Our target is a SKP1-like protein from Nicotiana, possibly just one domain of it. The site is a stretch of helices and loops with a short strand at one edge, where acidic and basic side chains lie beside a small hydrophobic patch. The binder is a nanobody of 118 residues. Every structure and binding effect here was computed, and none was measured.

Here is the target: MAEAASSTTEKKFLTLKSSHGDEFELEESIAIQSVIIKNMVEDGCSSSVIPLSNVDTETLIKIIDYLKMHSSTSSNEEEIENFDKEFVSIGFKTIFKILEAANFLDINNLLEMCAEAVANRIKNKTPEAV

And here is the starting nanobody: QVQLQESGGGLVQPGGSLRLSCIASGRAENLYNLGWFRQVPGKERTFVSGITGRRGNQYYVNSVKGRFTISRDRAKNTVYLQMNSLKPEDTAVYYCAADSPDDIDTYWGQGTQVTVSS

I'll number residues sequentially along each chain, without an antibody numbering scheme. At the outset, the binder's CDR2 faced the target's acidic D65, E79 and E86, while its CDR3 faced the basic K62, R121 and K125. The framework took part too, with binder F47 resting against target T57 and I61. Each mutant was made from, and compared with, the best design so far, which I'll call the parent sequence. Changes are always in the binder.

Let's begin in CDR2 with R54L. The arginine lay against target E86 and formed a salt bridge with it. The R54L mutant showed greatly reduced predicted binding. Leucine still touched E86, and binder Y32 and F47 picked up contacts with target S89 and F24, respectively. But the salt bridge was gone, which suggests that charge mattered more here than contact alone.

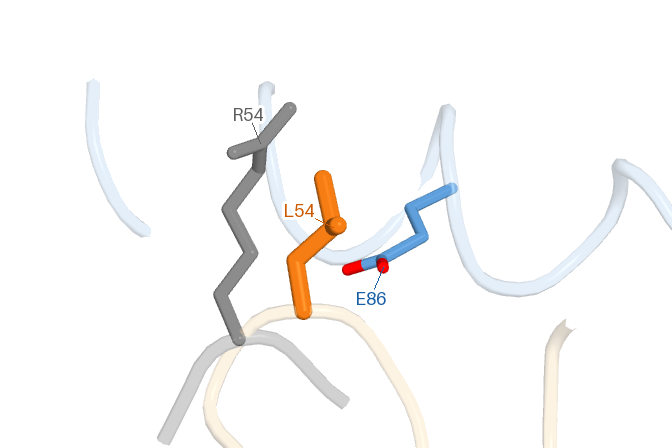
R54L beside target E86, with the old side chain in gray, the new one in orange and target residues in blue. Each close-up shows one of several predicted models, with close polar atoms joined by dashes; the text goes by what most predictions agree on, which may be fewer bonds.

Next came R54M/Y59M, which replaced that same arginine and a CDR2 tyrosine. Y59 covered target F24, I61 and I64 and hydrogen-bonded to D65. Given both methionines, the binder was predicted to bind far worse. It could not be placed reliably on the target, so I have no new contacts to describe. Either change, or both, could have been responsible.

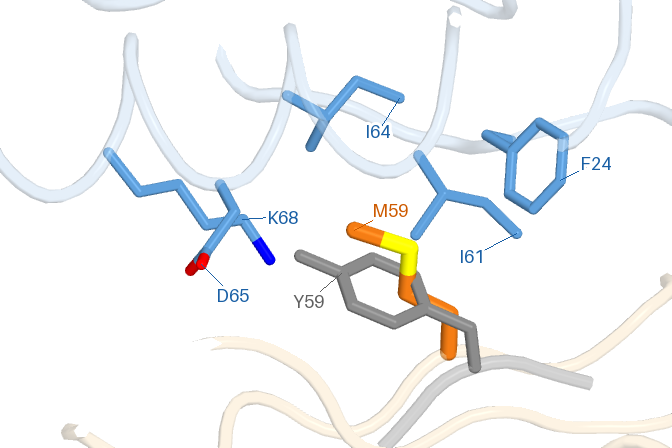
Y59M with target F24, I61, I64, D65 and K68.

What about an aromatic ring in place of the arginine that paired with target E86? Taken on its own, R54Y appeared to disfavor binding in the model. The tyrosine spread across target E79, N82, F83 and E86, and its backbone hydrogen-bonded to E86. That broader contact may explain why it cost less than leucine, though it apparently could not make up for the charge.

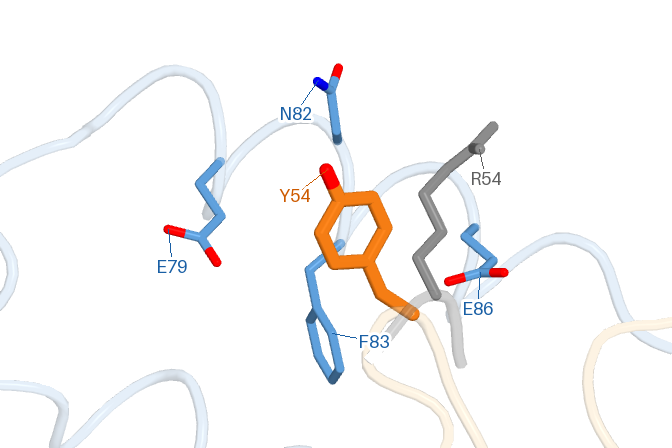
R54Y among target E79, N82, F83 and E86.

N33E/T52R introduced two charges. N33, in CDR1, only grazed target K62, while T52, in CDR2, hydrogen-bonded to target D65. Once this pair was in the sequence, predicted affinity was much lower, and no dependable arrangement of the complex emerged. On paper, each new charge complemented its neighbor on the target. Perhaps the longer side chains lacked room, but we can't separate their effects.

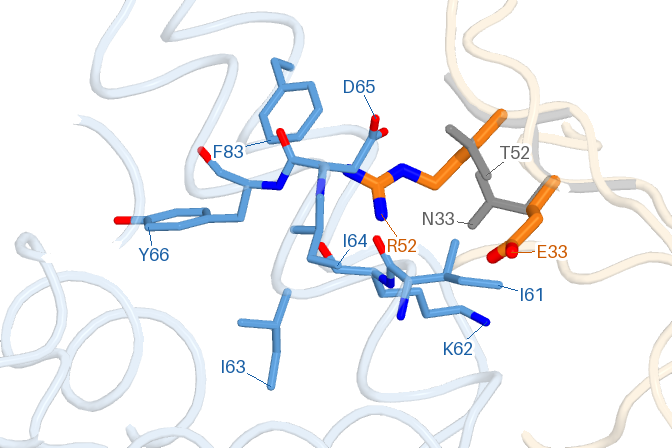
N33E/T52R laid onto the parent's pose, with target residues including I61, K62, D65, Y66 and F83.

In CDR3, D99I replaced an aspartate that formed a salt bridge with target K62 and leaned on I90. The binder bearing D99I fell far short of the parent sequence in predicted binding, and its position on the target became uncertain. Isoleucine might have suited I90, but it cannot pair with a lysine, so the missing charge is a likely cause.

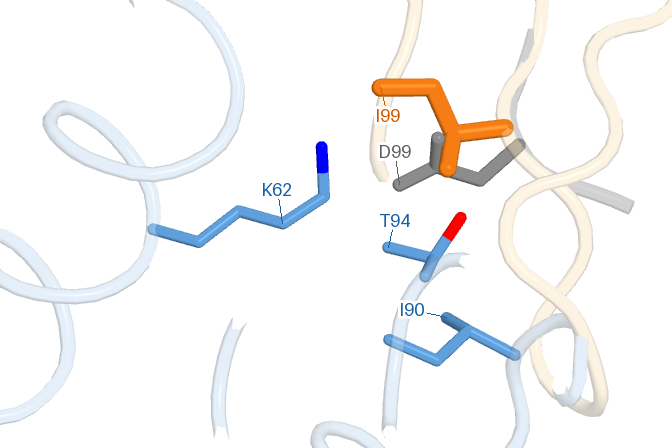
D99I laid onto the parent's pose, near target K62, I90 and T94.

T52S removed a methyl group from the CDR2 threonine that hydrogen-bonded to target D65. Modeling suggested that the binder lost a great deal of affinity, and it gave no trustworthy pose. Serine keeps the hydroxyl, so the contacts don't explain this result. Threonine's branch may have helped hold the loop in shape, but that is a guess.

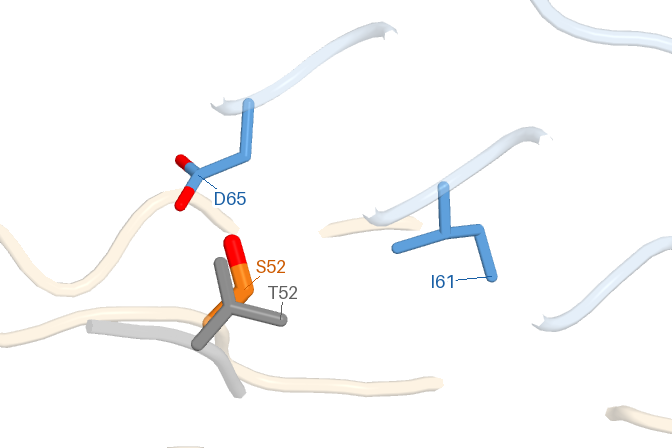
T52S beside target I61 and D65.

T106K changed a CDR3 threonine that had no consistent contact with the target. This mutant showed greatly improved predicted binding. The lysine reached target E58, lying against it and forming a salt bridge. A long, positive side chain probably helped by adding a charge pair at a position with no contact to give up. T106K was carried forward into the parent sequence.

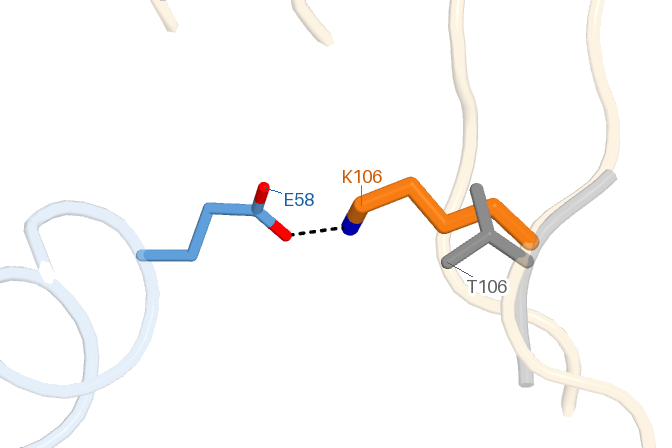
T106K beside target E58.

On that background, Y59L replaced the CDR2 tyrosine, which sat against target F24, I61, I64 and D65 and hydrogen-bonded to that aspartate. With leucine there, the binder was expected to bind much worse. No convincing complex was found. Leucine is hydrophobic, but it is shorter and has no hydroxyl, so it probably could not serve both the patch and D65.

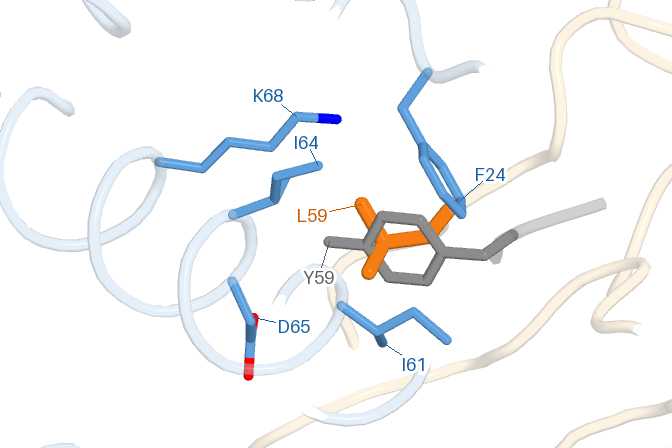
Y59L with target F24, I61, I64, D65 and K68.

R54L was then tried in the new parent sequence, where the arginine still paired with target E86. As a single change, it appeared to strongly disfavor predicted binding. Leucine touched E86 and made a backbone hydrogen bond to it, but the salt bridge disappeared, and binder R55 came away from target M69. The added lysine in CDR3 apparently did not make this positive charge dispensable.

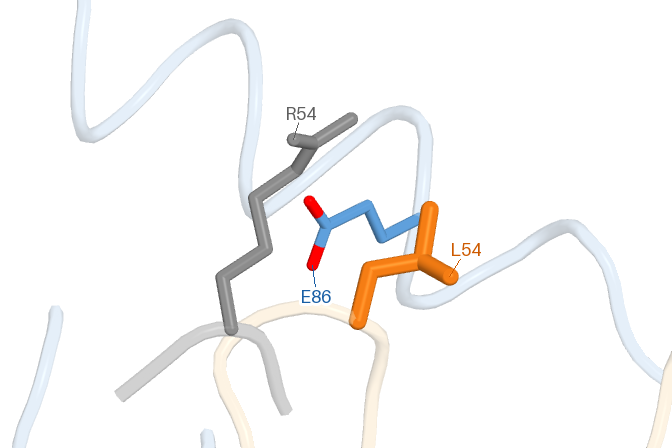
R54L beside target E86.

Y59E put an acid in place of the tyrosine that spanned the target's hydrophobic patch and D65. With that change in the sequence, computed affinity was far lower, and the binder had no well-defined placement. Glutamate would bring a negative charge next to both nonpolar side chains and an aspartate, which plausibly added to the cost of losing the tyrosine.

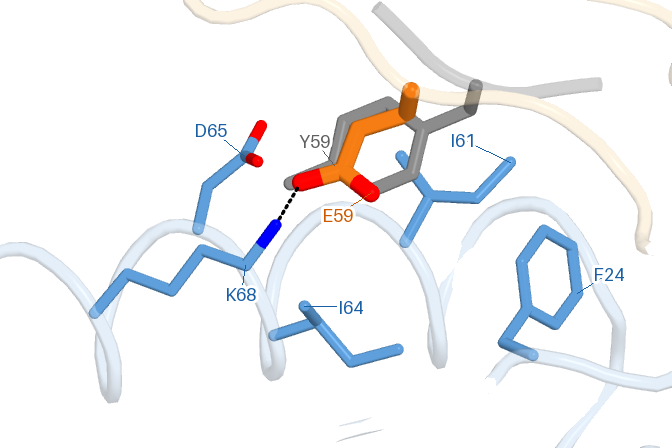
Y59E with target F24, I61, I64, D65 and K68.

R55K/D103E altered two side chains while keeping their charges. R55, in CDR2, touched target M69, hydrogen-bonded to S75 and paired with E79. D103, in CDR3, formed salt bridges with target R121 and K125. In the prediction, this binder performed about like the parent sequence, which was kept. K55 held on to M69 and E79 but lost S75, and E103 made no lasting contact. Elsewhere, binder K65 gained a hydrogen bond to the backbone of target E23, while K106 lost its close packing with target E58. Either the lost contacts contributed little, or gains and losses balanced.

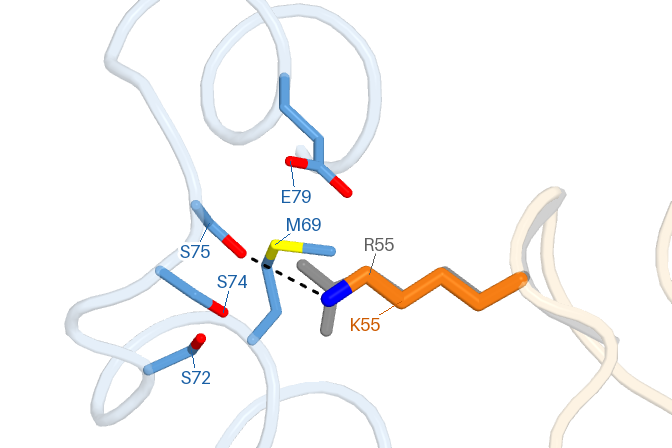
R55K among target M69, S72, S74, S75 and E79.

D99N swapped the CDR3 aspartate that paired with target K62 for its neutral amide. Upon this change, modeling suggested a large loss of affinity. The asparagine had no stable partner, and the backbone hydrogen bond between binder S100 and target G91 vanished, although binder N62 gained contacts with target E23. Since asparagine is close to aspartate in size, this result, together with D99I, points to the charge.

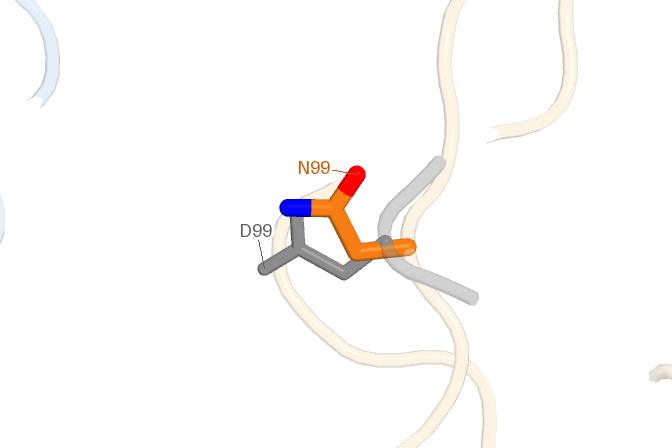
D99N, with the old binder laid onto the new pose and no target residue near enough to draw.

In T52N/D102Y, the CDR2 threonine had hydrogen-bonded to target D65, and the CDR3 aspartate had only brushed target I90, G91 and F92. The double mutant showed improved predicted binding. N52 kept the hydrogen bond, and Y102 just skimmed G91 and F92. In the framework, binder N62 settled against target D22 and gained hydrogen bonds with G21 and D22, while binder K106 packed less closely against target E58. A subtle resettling of the binder may account for the gain, but neither change can be credited alone. Both joined T106K in the parent sequence.

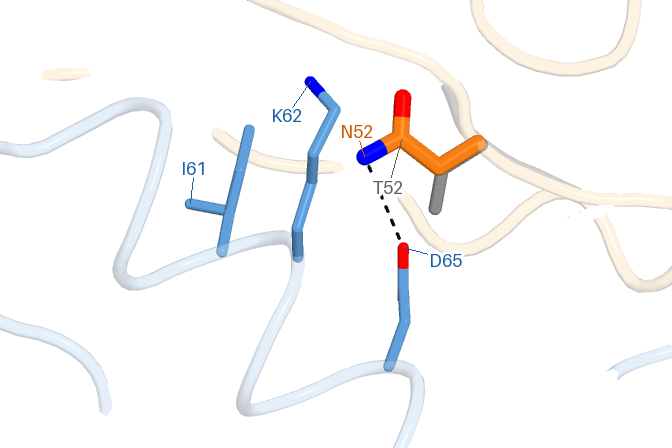
T52N with target I61, K62 and D65.

P101Q replaced a CDR3 proline that rested on target S89 and hydrogen-bonded through its backbone to R121. Given glutamine, the binder was predicted to bind far worse. Q101 still touched S89, and binder D105 gained a salt bridge with target K93. However, the bond to R121 was lost, as were binder N62's contacts with target G21 and D22. Proline restricts the backbone, so it may have held CDR3 in a shape that suited the wider interface.

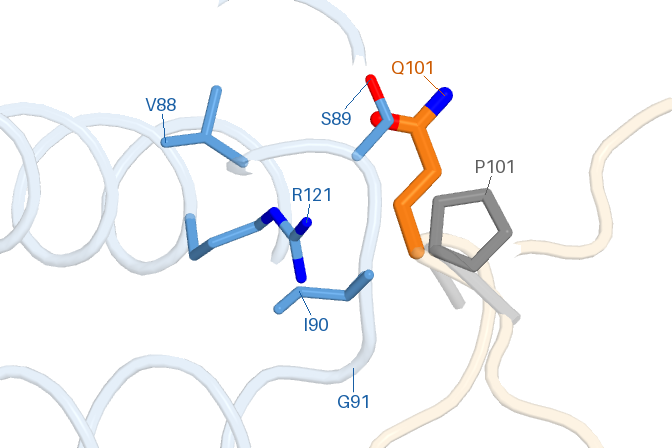
P101Q among target V88, S89, I90, G91 and R121.

Back in CDR1, N33D added a charge where asparagine had lightly touched target K62 and I90. By itself, it appeared roughly neutral for predicted binding, and it was not kept. D33 formed a salt bridge with K62, but the whole binder shifted. Its E44 and T46 met target H20, and its F47 met E58. Meanwhile, binder Y32, N52 and R55 lost contacts with target E86, D65 and M69, respectively. The new interactions seem to have been paid for with old ones.

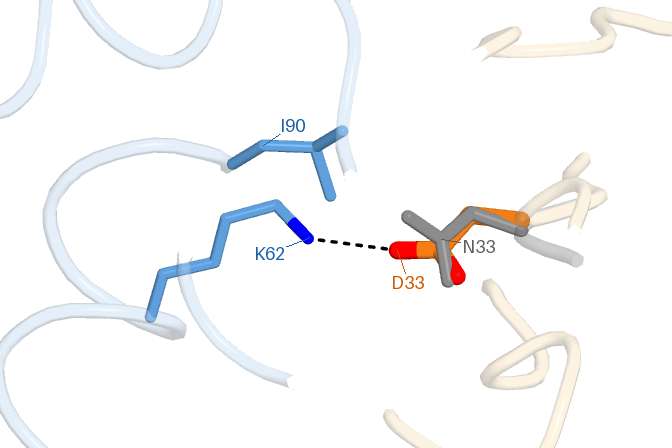
N33D near target K62 and I90, with the old binder laid onto the new pose.

Y59D returned to the CDR2 tyrosine, still lying across target F24, I61 and I64 and bonded to D65. Once aspartate was there, predicted affinity was much lower, and the model could not seat the binder with confidence. A short acid probably left the patch uncovered and may also have repelled D65.

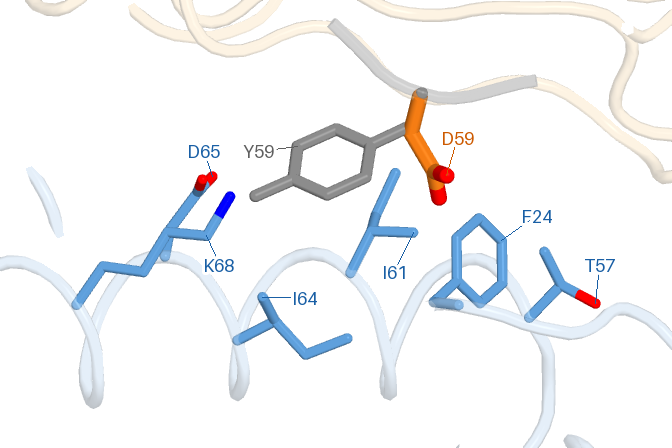
Y59D laid onto the parent's pose, with target F24, T57, I61, I64, D65 and K68.

Y59F kept the ring that covered that patch and removed the hydroxyl available to target D65. The binder bearing Y59F underperformed the parent sequence by a wide margin in the prediction, again without a reliable pose. This suggests that the ring was not enough, and that the hydrogen bond was an important part of what tyrosine supplied.

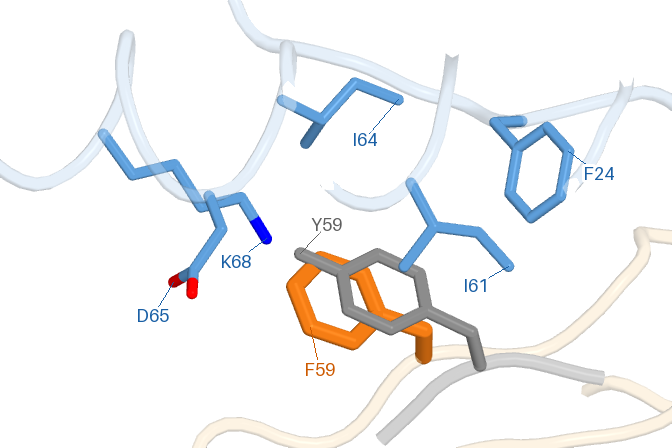
Y59F with target F24, I61, I64, D65 and K68.

That left T52N/D102Y/T106K as the best design overall. It was predicted to bind far better than the starting nanobody, and its interface was modeled with confidence.

Here is its sequence: QVQLQESGGGLVQPGGSLRLSCIASGRAENLYNLGWFRQVPGKERTFVSGINGRRGNQYYVNSVKGRFTISRDRAKNTVYLQMNSLKPEDTAVYYCAADSPYDIDKYWGQGTQVTVSS

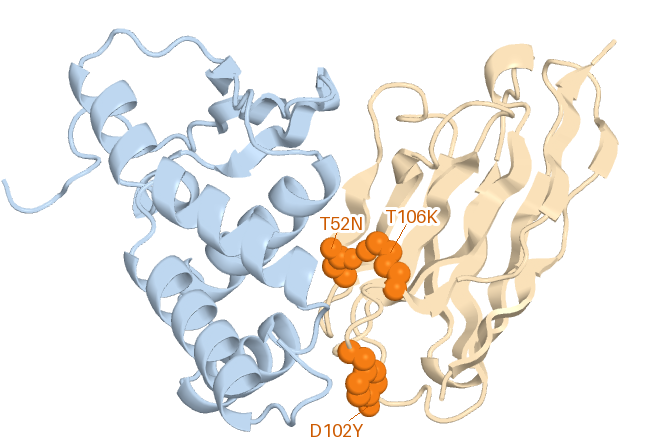
The whole final complex, with the target in pale blue, the binder in pale orange and the side chains of T52N/D102Y/T106K as orange spheres.

So what does this target want from a binder? In CDR2, the predictions favored tyrosine at 59, with a ring for target F24, I61 and I64 and a hydroxyl for D65. They favored arginine at 54, opposite target E86, and a hydrogen bond to D65 from position 52, supplied by threonine or, alongside D102Y, by asparagine. In CDR3, they favored aspartate at 99 for target K62, proline at 101, and lysine at 106 for target E58, the one change that brought a large gain alone. Binder positions 55 and 103 tolerated a joint swap that preserved their charges.

The predictions argued against neutral replacements at binder positions 54 and 99, serine at 52, the N33E/T52R pair, glutamine at 101, and every substitute tried at 59. They favored adding a charge pair where the existing contacts could stay in place, and they gave good reason to be wary of removing even a methyl or a hydroxyl from the residues around target D65.